# Side-chain swaps in a nanobody against a Chryseobacterium regulator

The target is a helix-turn-helix transcriptional regulator from Chryseobacterium, possibly just one domain of it.

Target sequence: MDKVSRNRGRQLTLVRQIRVLSKTELSKKVSGLKSSDLTQFENGFKYIPEEKQKEIMKVLDWPFEFLDKRHSVEFLI

Starting nanobody, numbered sequentially along the chain: QVQLVESGGGLAKPGGSLRLSCVATGTLSKIIIMGWYRQAPGKDRELVAEIFISGATKYADSVKGRFTISRDDAKNAVYLQMSDLKSEDTAVYYCNIEDSVRRGSRTRFPDYWGQGTRVTVSS

A model of the two together, with the target as the first chain:
Amino acid sequence: MDKVSRNRGRQLTLVRQIRVLSKTELSKKVSGLKSSDLTQFENGFKYIPEEKQKEIMKVLDWPFEFLDKRHSVEFLI
Amino acid sequence: QVQLVESGGGLAKPGGSLRLSCVATGTLSKIIIMGWYRQAPGKDRELVAEIFISGATKYADSVKGRFTISRDDAKNAVYLQMSDLKSEDTAVYYCNIEDSVRRGSRTRFPDYWGQGTRVTVSS
């Protein structure tokens, strides 16, 4: 798993939690997505195709570009 | 206020075709799923087809290869092209849409239903 994929996983966790959605609830709104896919992607263990990542971010109403943003510890606190 | 207006139902012969349309109006944010359900007399309502915001589709096995769902996001519309109609397709067809709405930071997924359009296929 490369650095870009691990960062996107952590960013997705943040957005999903801000939106107050479980992985199960979110997966039901995205074609062909299982909650286990989200678990593995968010933990940095498995890749999700980029077009599906874009669909996820549309459902969460958040710019896709946010998945590539880096967070400093100060910014997250 | 959201309203769904269905049209295109009616009487068809076996092997015939109909095209259902559904247009959503009102305060909508981002429609993530659009679909068609049907209910035949004495039966439970069942999914016929749905289309996701990505364009991906899902069909009931009984209609695969005969029905095609599509969406037009500029018009907030969903369509069902029905071909090779069978008597078993006789039902009231309902449009359903699922919106993605923010309340503060949270996301909610209210869904809305049309009043239905009748399709009758008689030999």
């Amino acid at each position: 798993m490369d650095k870009v994929s691990r960062n996107r996983g952590r960013q997705l966790t943040l957005v999903r939690q801000i939106r107050v959605l479980s992985k199960t609830e979110l997966s039901k709104k995205v074609s062909g997505l299982k909650s286990s896919d989200l678990t593995q992607f968010e933990n940095g263990f498995k890749y999700i195709p980029e077009e599906k990542q874009k669909e996820i971010m549309k459902v969460l109403d958040w710019p896709f570009e946010f998945l590539d943003k880096r967070h400093s510890v100060e910014f997250l606190i | 206020q959201v309203q769904l207006v269905e049209s295109g139902g009616g009487l068809a012969k076996p092997g015939g075709s109909l095209r259902l349309s559904c247009v959503a109006t009102g305060t909508l944010s981002k429609i993530i799923i659009m679909g068609w359900y049907r209910q035949a007399p004495g039966k439970d309502r069942e999914l016929v087809a749905e289309i996701f915001i990505s364009g991906a589709t899902k069909y009931a096995d009984s209609v695969k290869g005969r029905f095609t769902i599509s969406r037009d996001d500029a018009k907030n519309a969903v369509y069902l092209q029905m071909s090779d109609l069978k008597s078993e397709d006789t039902a009231v067809y309902y449009c359903n849409i699922e919106d993605s709405v923010r309340r503060g930071s949270r996301t909610r997924f209210p869904d809305y239903w049309g009043q239905g359009t009748r399709v009758t296929v008689s030999s």

All structures and binding outcomes here were computed, and none was checked by experiment.

## 1. Candidate A56G

With the starting design as the baseline, A56G raised predicted affinity for the target. This CDR2 position only grazed target S31, whether as alanine or glycine, so the contacts did not explain the gain. Glycine allows backbone angles that other residues resist, which may have suited the loop. This candidate became the current lead.

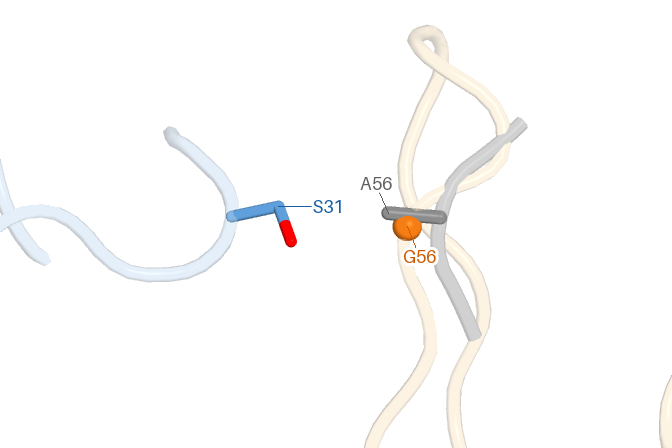
A56G beside target S31, with the old side chain in gray, the new one in orange and target residues in blue. Each close-up shows one of several predicted models, with close polar atoms joined by dashes; the text counts only contacts that most of the models share.

## 2. Candidate I53E

I53E was expected to weaken binding greatly. The CDR2 isoleucine had lightly brushed target E55 and K58, and with glutamate the complex could not be modelled reliably. A charge may have been unwelcome in place of a hydrophobic group, particularly an acid near target E55. The swap was dropped.

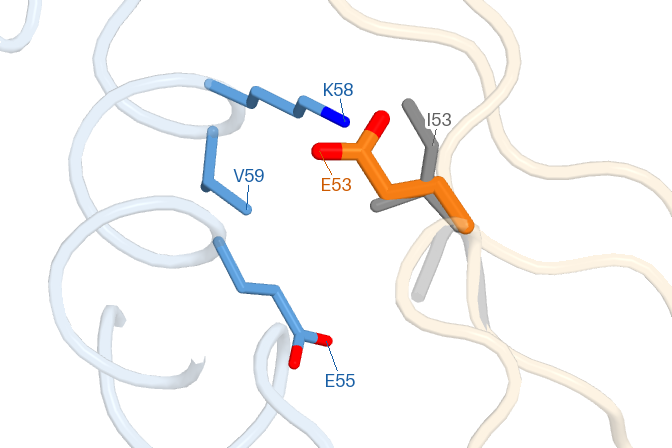
I53E laid onto the earlier design's pose, with target E55, K58 and V59.

## 3. Candidate S105G

In the computational screen, S105G was predicted to weaken binding. This CDR3 position kept its backbone hydrogen bond to target R19, and binder I33 gained contact with target K29. Since no contact was lost, the cost may have come from a floppier loop. Serine stayed.

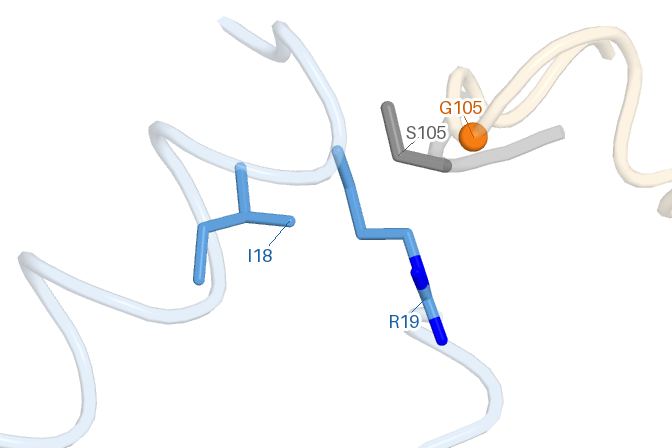
S105G with target I18 and R19.

## 4. Candidate G56K

The G56K variant probably bound the target far worse, according to the prediction. Glycine had sat at the edge of target S31, whereas lysine left the binder without a trustworthy placement. A long, charged side chain may have been hard to accommodate there. The current lead kept its glycine.

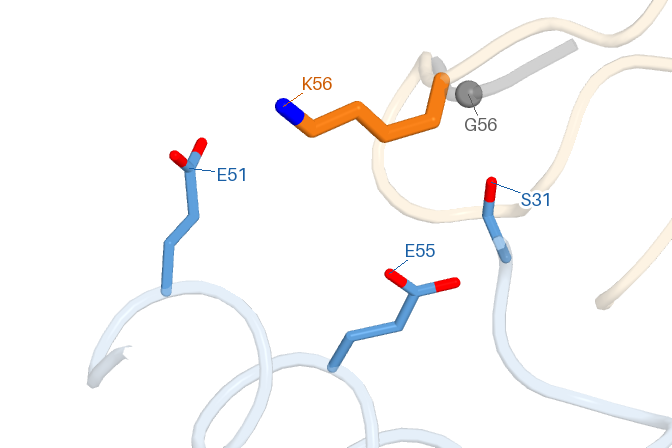
G56K with target S31, E51 and E55.

## 5. Candidate I53R

Against the current lead, I53R lowered predicted affinity. Arginine gave up isoleucine's faint contacts with target E55 and K58 and found no lasting partner. Binder K30 and S100 also lost their hydrogen bonds to the backbone of target K58 and V59, respectively. Both charges had now fared poorly at position 53, suggesting a preference for a hydrophobic residue, and isoleucine stayed.

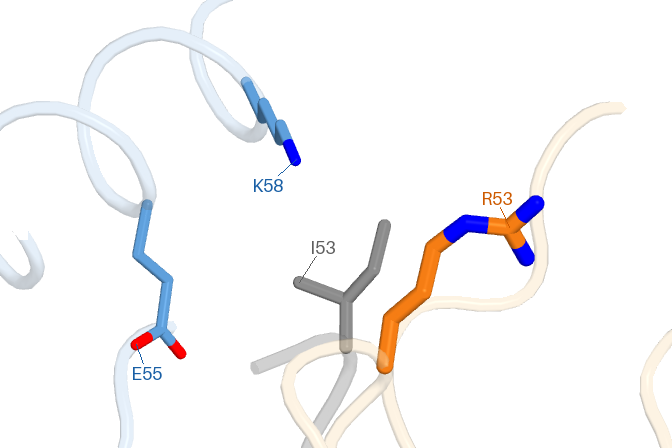
I53R with target E55 and K58.

## 6. Candidate G56S

G56S was expected to weaken binding and was set aside. Serine skimmed target S31 just as glycine had, so its hydroxyl bought nothing. That even small side chains trailed glycine hinted at a backbone preference.

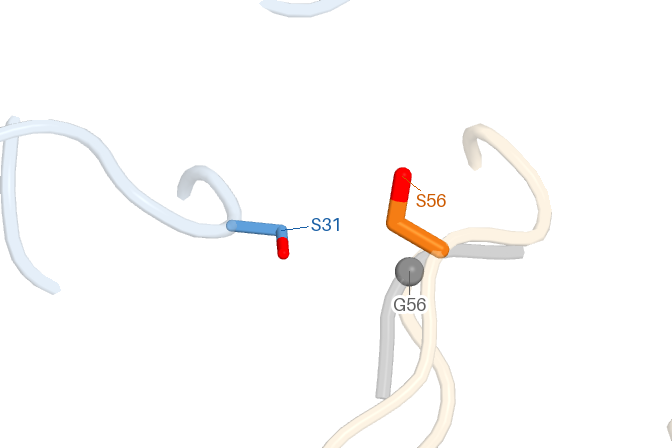
G56S with target S31.

## 7. Candidate F52N

In the screen, F52N was predicted to weaken binding severely. The CDR2 phenylalanine had lain against target K29, V30 and S31, where a helix gives way to a loop. With asparagine, no dependable binding mode emerged. A small polar amide probably could not replace a broad ring covering valine and the hydrocarbon stem of lysine, and F52 was retained.

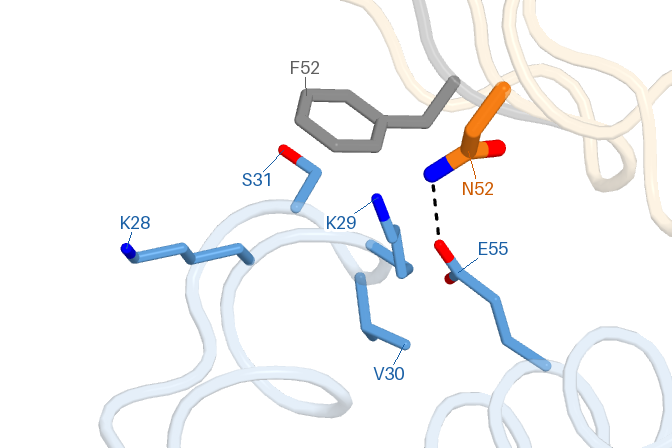
F52N with target K28, K29, V30, S31 and E55.

## 8. Candidate S105F+D111N

The S105F+D111N variant probably bound the target better, by prediction. Position 105 kept its backbone hydrogen bond to target R19, while position 111, also in CDR3, had no persistent target contact before or after. Binder S100 lost its hydrogen bond to the backbone of target V59.

These contacts did not account for the gain, and neither swap was tried alone, so the credit could not be divided. Both entered the current lead, alongside A56G.

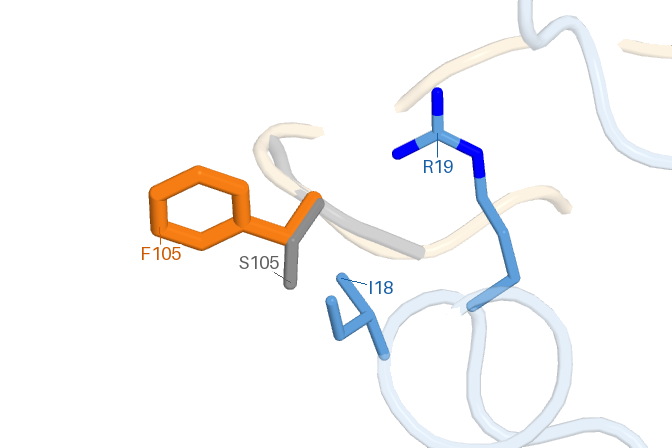
S105F with target I18 and R19.

## 9. Candidate I53K+F109M

With the current lead as the baseline, I53K+F109M sharply lowered predicted affinity. Binder I53 had just reached target E55, and F109 in CDR3 had nestled against target L21, K29 and V59. The variant could not be placed with any certainty. Another charge at 53, the loss of the ring at 109, or both could have been responsible. Neither swap was kept.

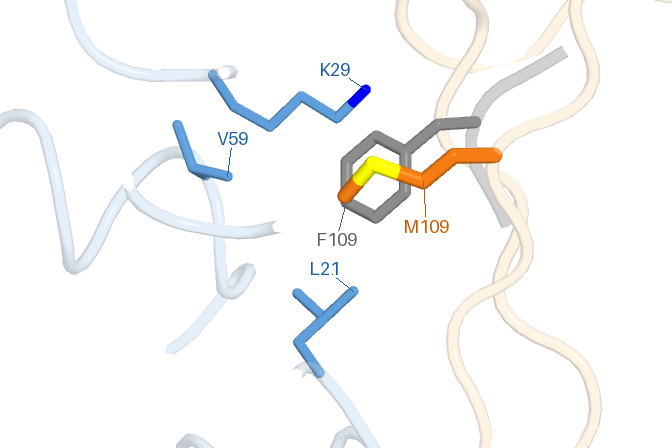
F109M with target L21, K29 and V59.

## 10. Candidate S54N

S54N was expected to weaken binding greatly. Like serine, asparagine at this CDR2 position rested against target E55 and hydrogen-bonded to it, so the contacts offered no explanation. The larger side chain may have fitted poorly beside the target helix. The current lead was unchanged.

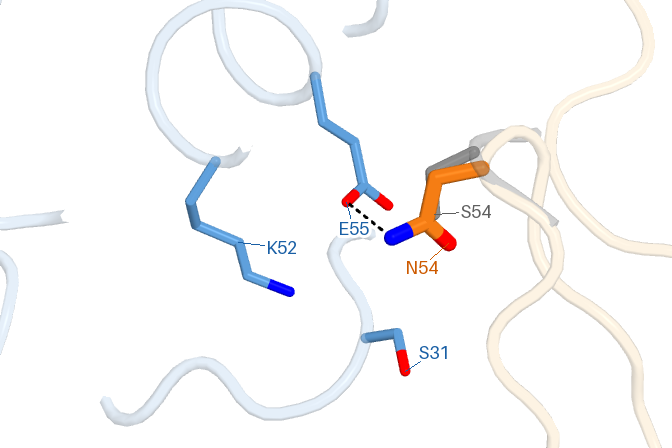
S54N with target S31, K52 and E55.

## 11. Candidate T107L

In the screen, T107L was predicted to strengthen binding. The CDR3 threonine had made only glancing contact with target R19, V59 and L60. Leucine settled against target R19, L60 and D61, although binder F109 lost contact with target V59. The longer hydrophobic side chain probably filled the space between L60 and the stem of R19 more fully. T107L joined the current lead.

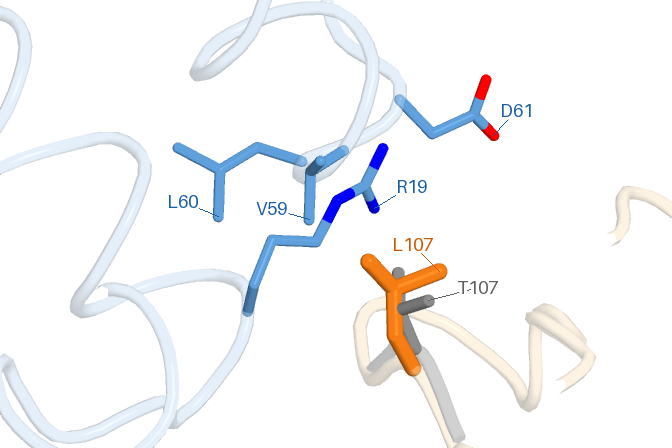
T107L with target R19, V59, L60 and D61.

## 12. Candidate G56D+F105R

The G56D+F105R variant probably bound the target worse, the modelling suggested. Unlike glycine, aspartate pressed against target S31 and formed a salt bridge with target K52, but it also sat near the like-charged target E55. Arginine at 105 preserved the phenylalanine's contact with target I18 and its backbone hydrogen bond to target R19. Binder F109 regained target V59.

The new salt bridge was not enough, and either swap might have caused the decline. Both were discarded.

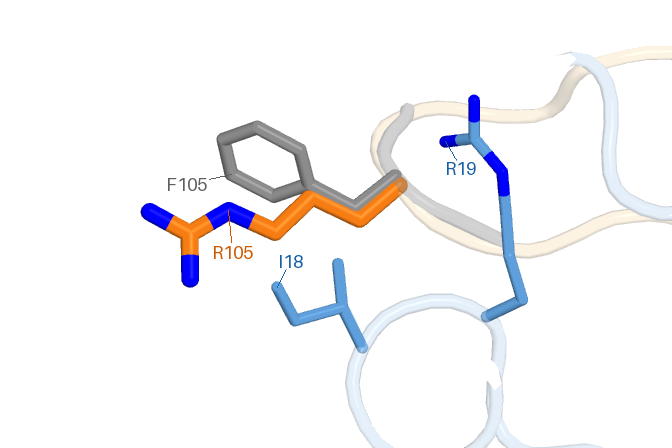
F105R with target I18 and R19.

## 13. Candidate G56Y

Relative to the current lead, G56Y lowered predicted affinity. Tyrosine made fuller contact with target S31 than glycine had, and binder I33 picked up target K29. Added contact evidently did not offset giving up glycine, consistent with a loop that preferred its backbone freedom. G56 stayed.

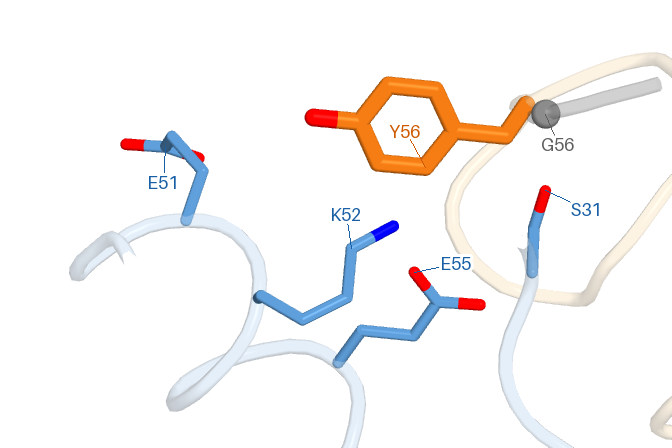
G56Y with target S31, E51, K52 and E55.

## 14. Candidate F52M

F52M was expected to weaken binding. Methionine covered the same target residues as phenylalanine: K29, V30 and S31. Binder L107 gained a backbone-to-backbone hydrogen bond with target R19, while binder S54 lost its bond to target E55. Methionine cost less than asparagine had, suggesting that hydrophobic bulk mattered and a rigid ring supplied it best. The swap was not adopted.

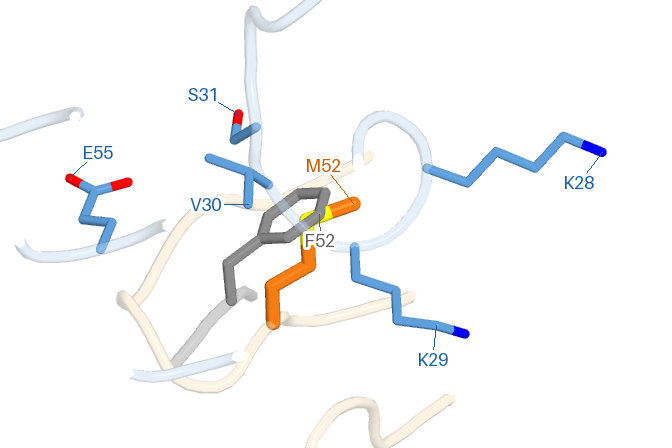
F52M with target K28, K29, V30, S31 and E55.

## 15. Candidate S54G

In the screen, S54G was predicted to leave binding about unchanged. Glycine lost serine's hydrogen bond to target E55 and scarcely reached that residue. Since asparagine had kept the bond and fared far worse, small size appeared to matter more than the bond. With nothing gained, the current lead kept serine.

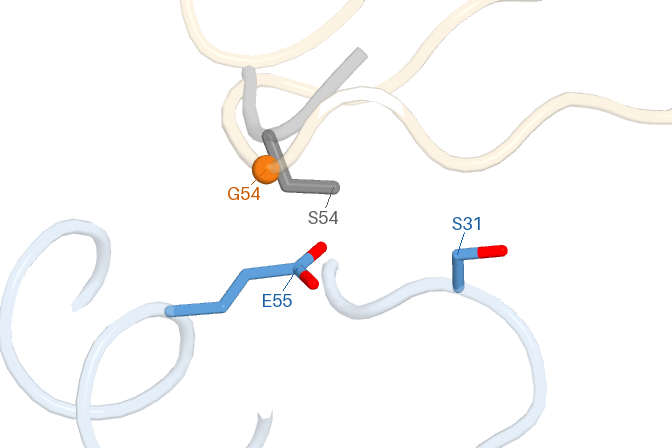
S54G with target S31 and E55.

## 16. Candidate S54D

The S54D variant probably bound the target worse, as modelled. Aspartate still leaned on target E55 but traded serine's hydrogen bond for a meeting of negative charges. Repulsion may have contributed, though neutral asparagine had done worse still, again pointing to size. This swap was also left behind.

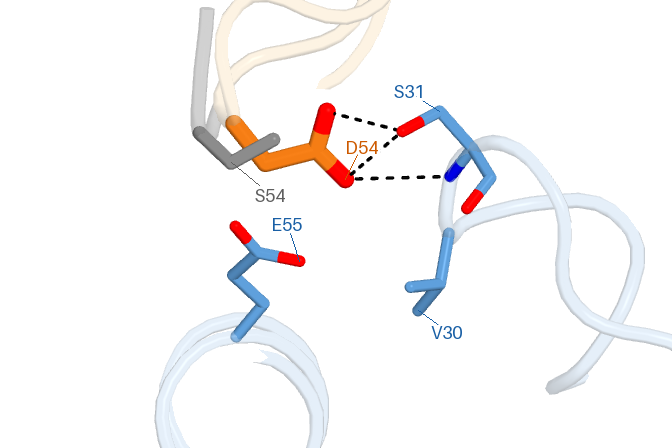
S54D with target V30, S31 and E55.

## 17. Candidate E98I

With the current lead as the baseline, E98I steeply lowered predicted affinity. The CDR3 glutamate had formed a salt bridge with target K29, and isoleucine yielded no credible model of the complex. With binder I32, F52 and F109 crowding around that lysine, its charge probably needed an acidic partner. E98 was kept.

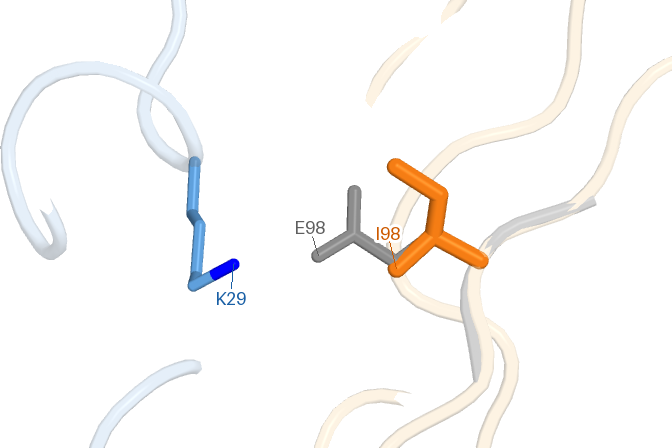
E98I laid onto the earlier design's pose, with target K29.

## The final design

The best design carried A56G+S105F+T107L+D111N. It was predicted to bind far better than the starting nanobody, with moderate confidence in the modelled interface.

Final sequence: QVQLVESGGGLAKPGGSLRLSCVATGTLSKIIIMGWYRQAPGKDRELVAEIFISGGTKYADSVKGRFTISRDDAKNAVYLQMSDLKSEDTAVYYCNIEDSVRRGFRLRFPNYWGQGTRVTVSS

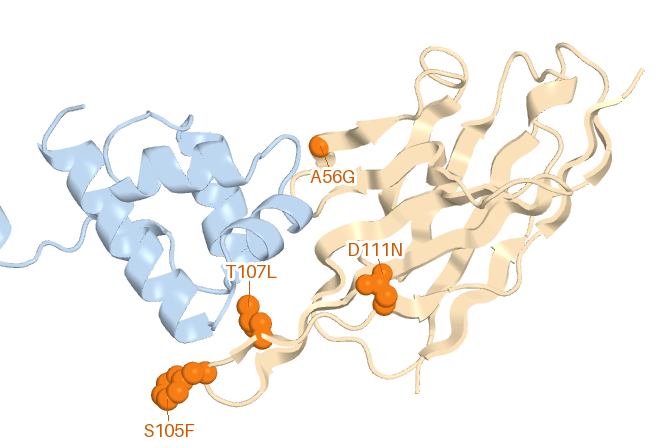
The whole final complex, with the target in pale blue, the binder in pale orange and the side chains that differ from the start as orange spheres.

## What this target wants from a binder

The predictions favored surrounding target K29 with hydrophobic side chains while pairing its charge with an acid, binder E98. Phenylalanine was the best residue tried at binder position 52. Binder I32 and F109 completed that cluster, though I32 was never varied and F109 changed only in a pair.

In CDR3, they favored leucine at 107, against target R19, L60 and D61. Binder F105 lay against target I18 in the final model, but its benefit could not be separated from that of D111N. Binder K30 and R102 formed salt bridges with target D61, and binder R106 contacted target V20, all three untested.

In CDR2, the predictions favored hydrophobic isoleucine at 53, beside target K58, a residue as small as serine or glycine at 54, and glycine at 56. They argued against charges at 53, larger residues at 54, any of the side chains tried at 56, glycine at 105, and giving up the ring at 52 or the acid at 98. Extra contacts alone were no guarantee of better predicted binding.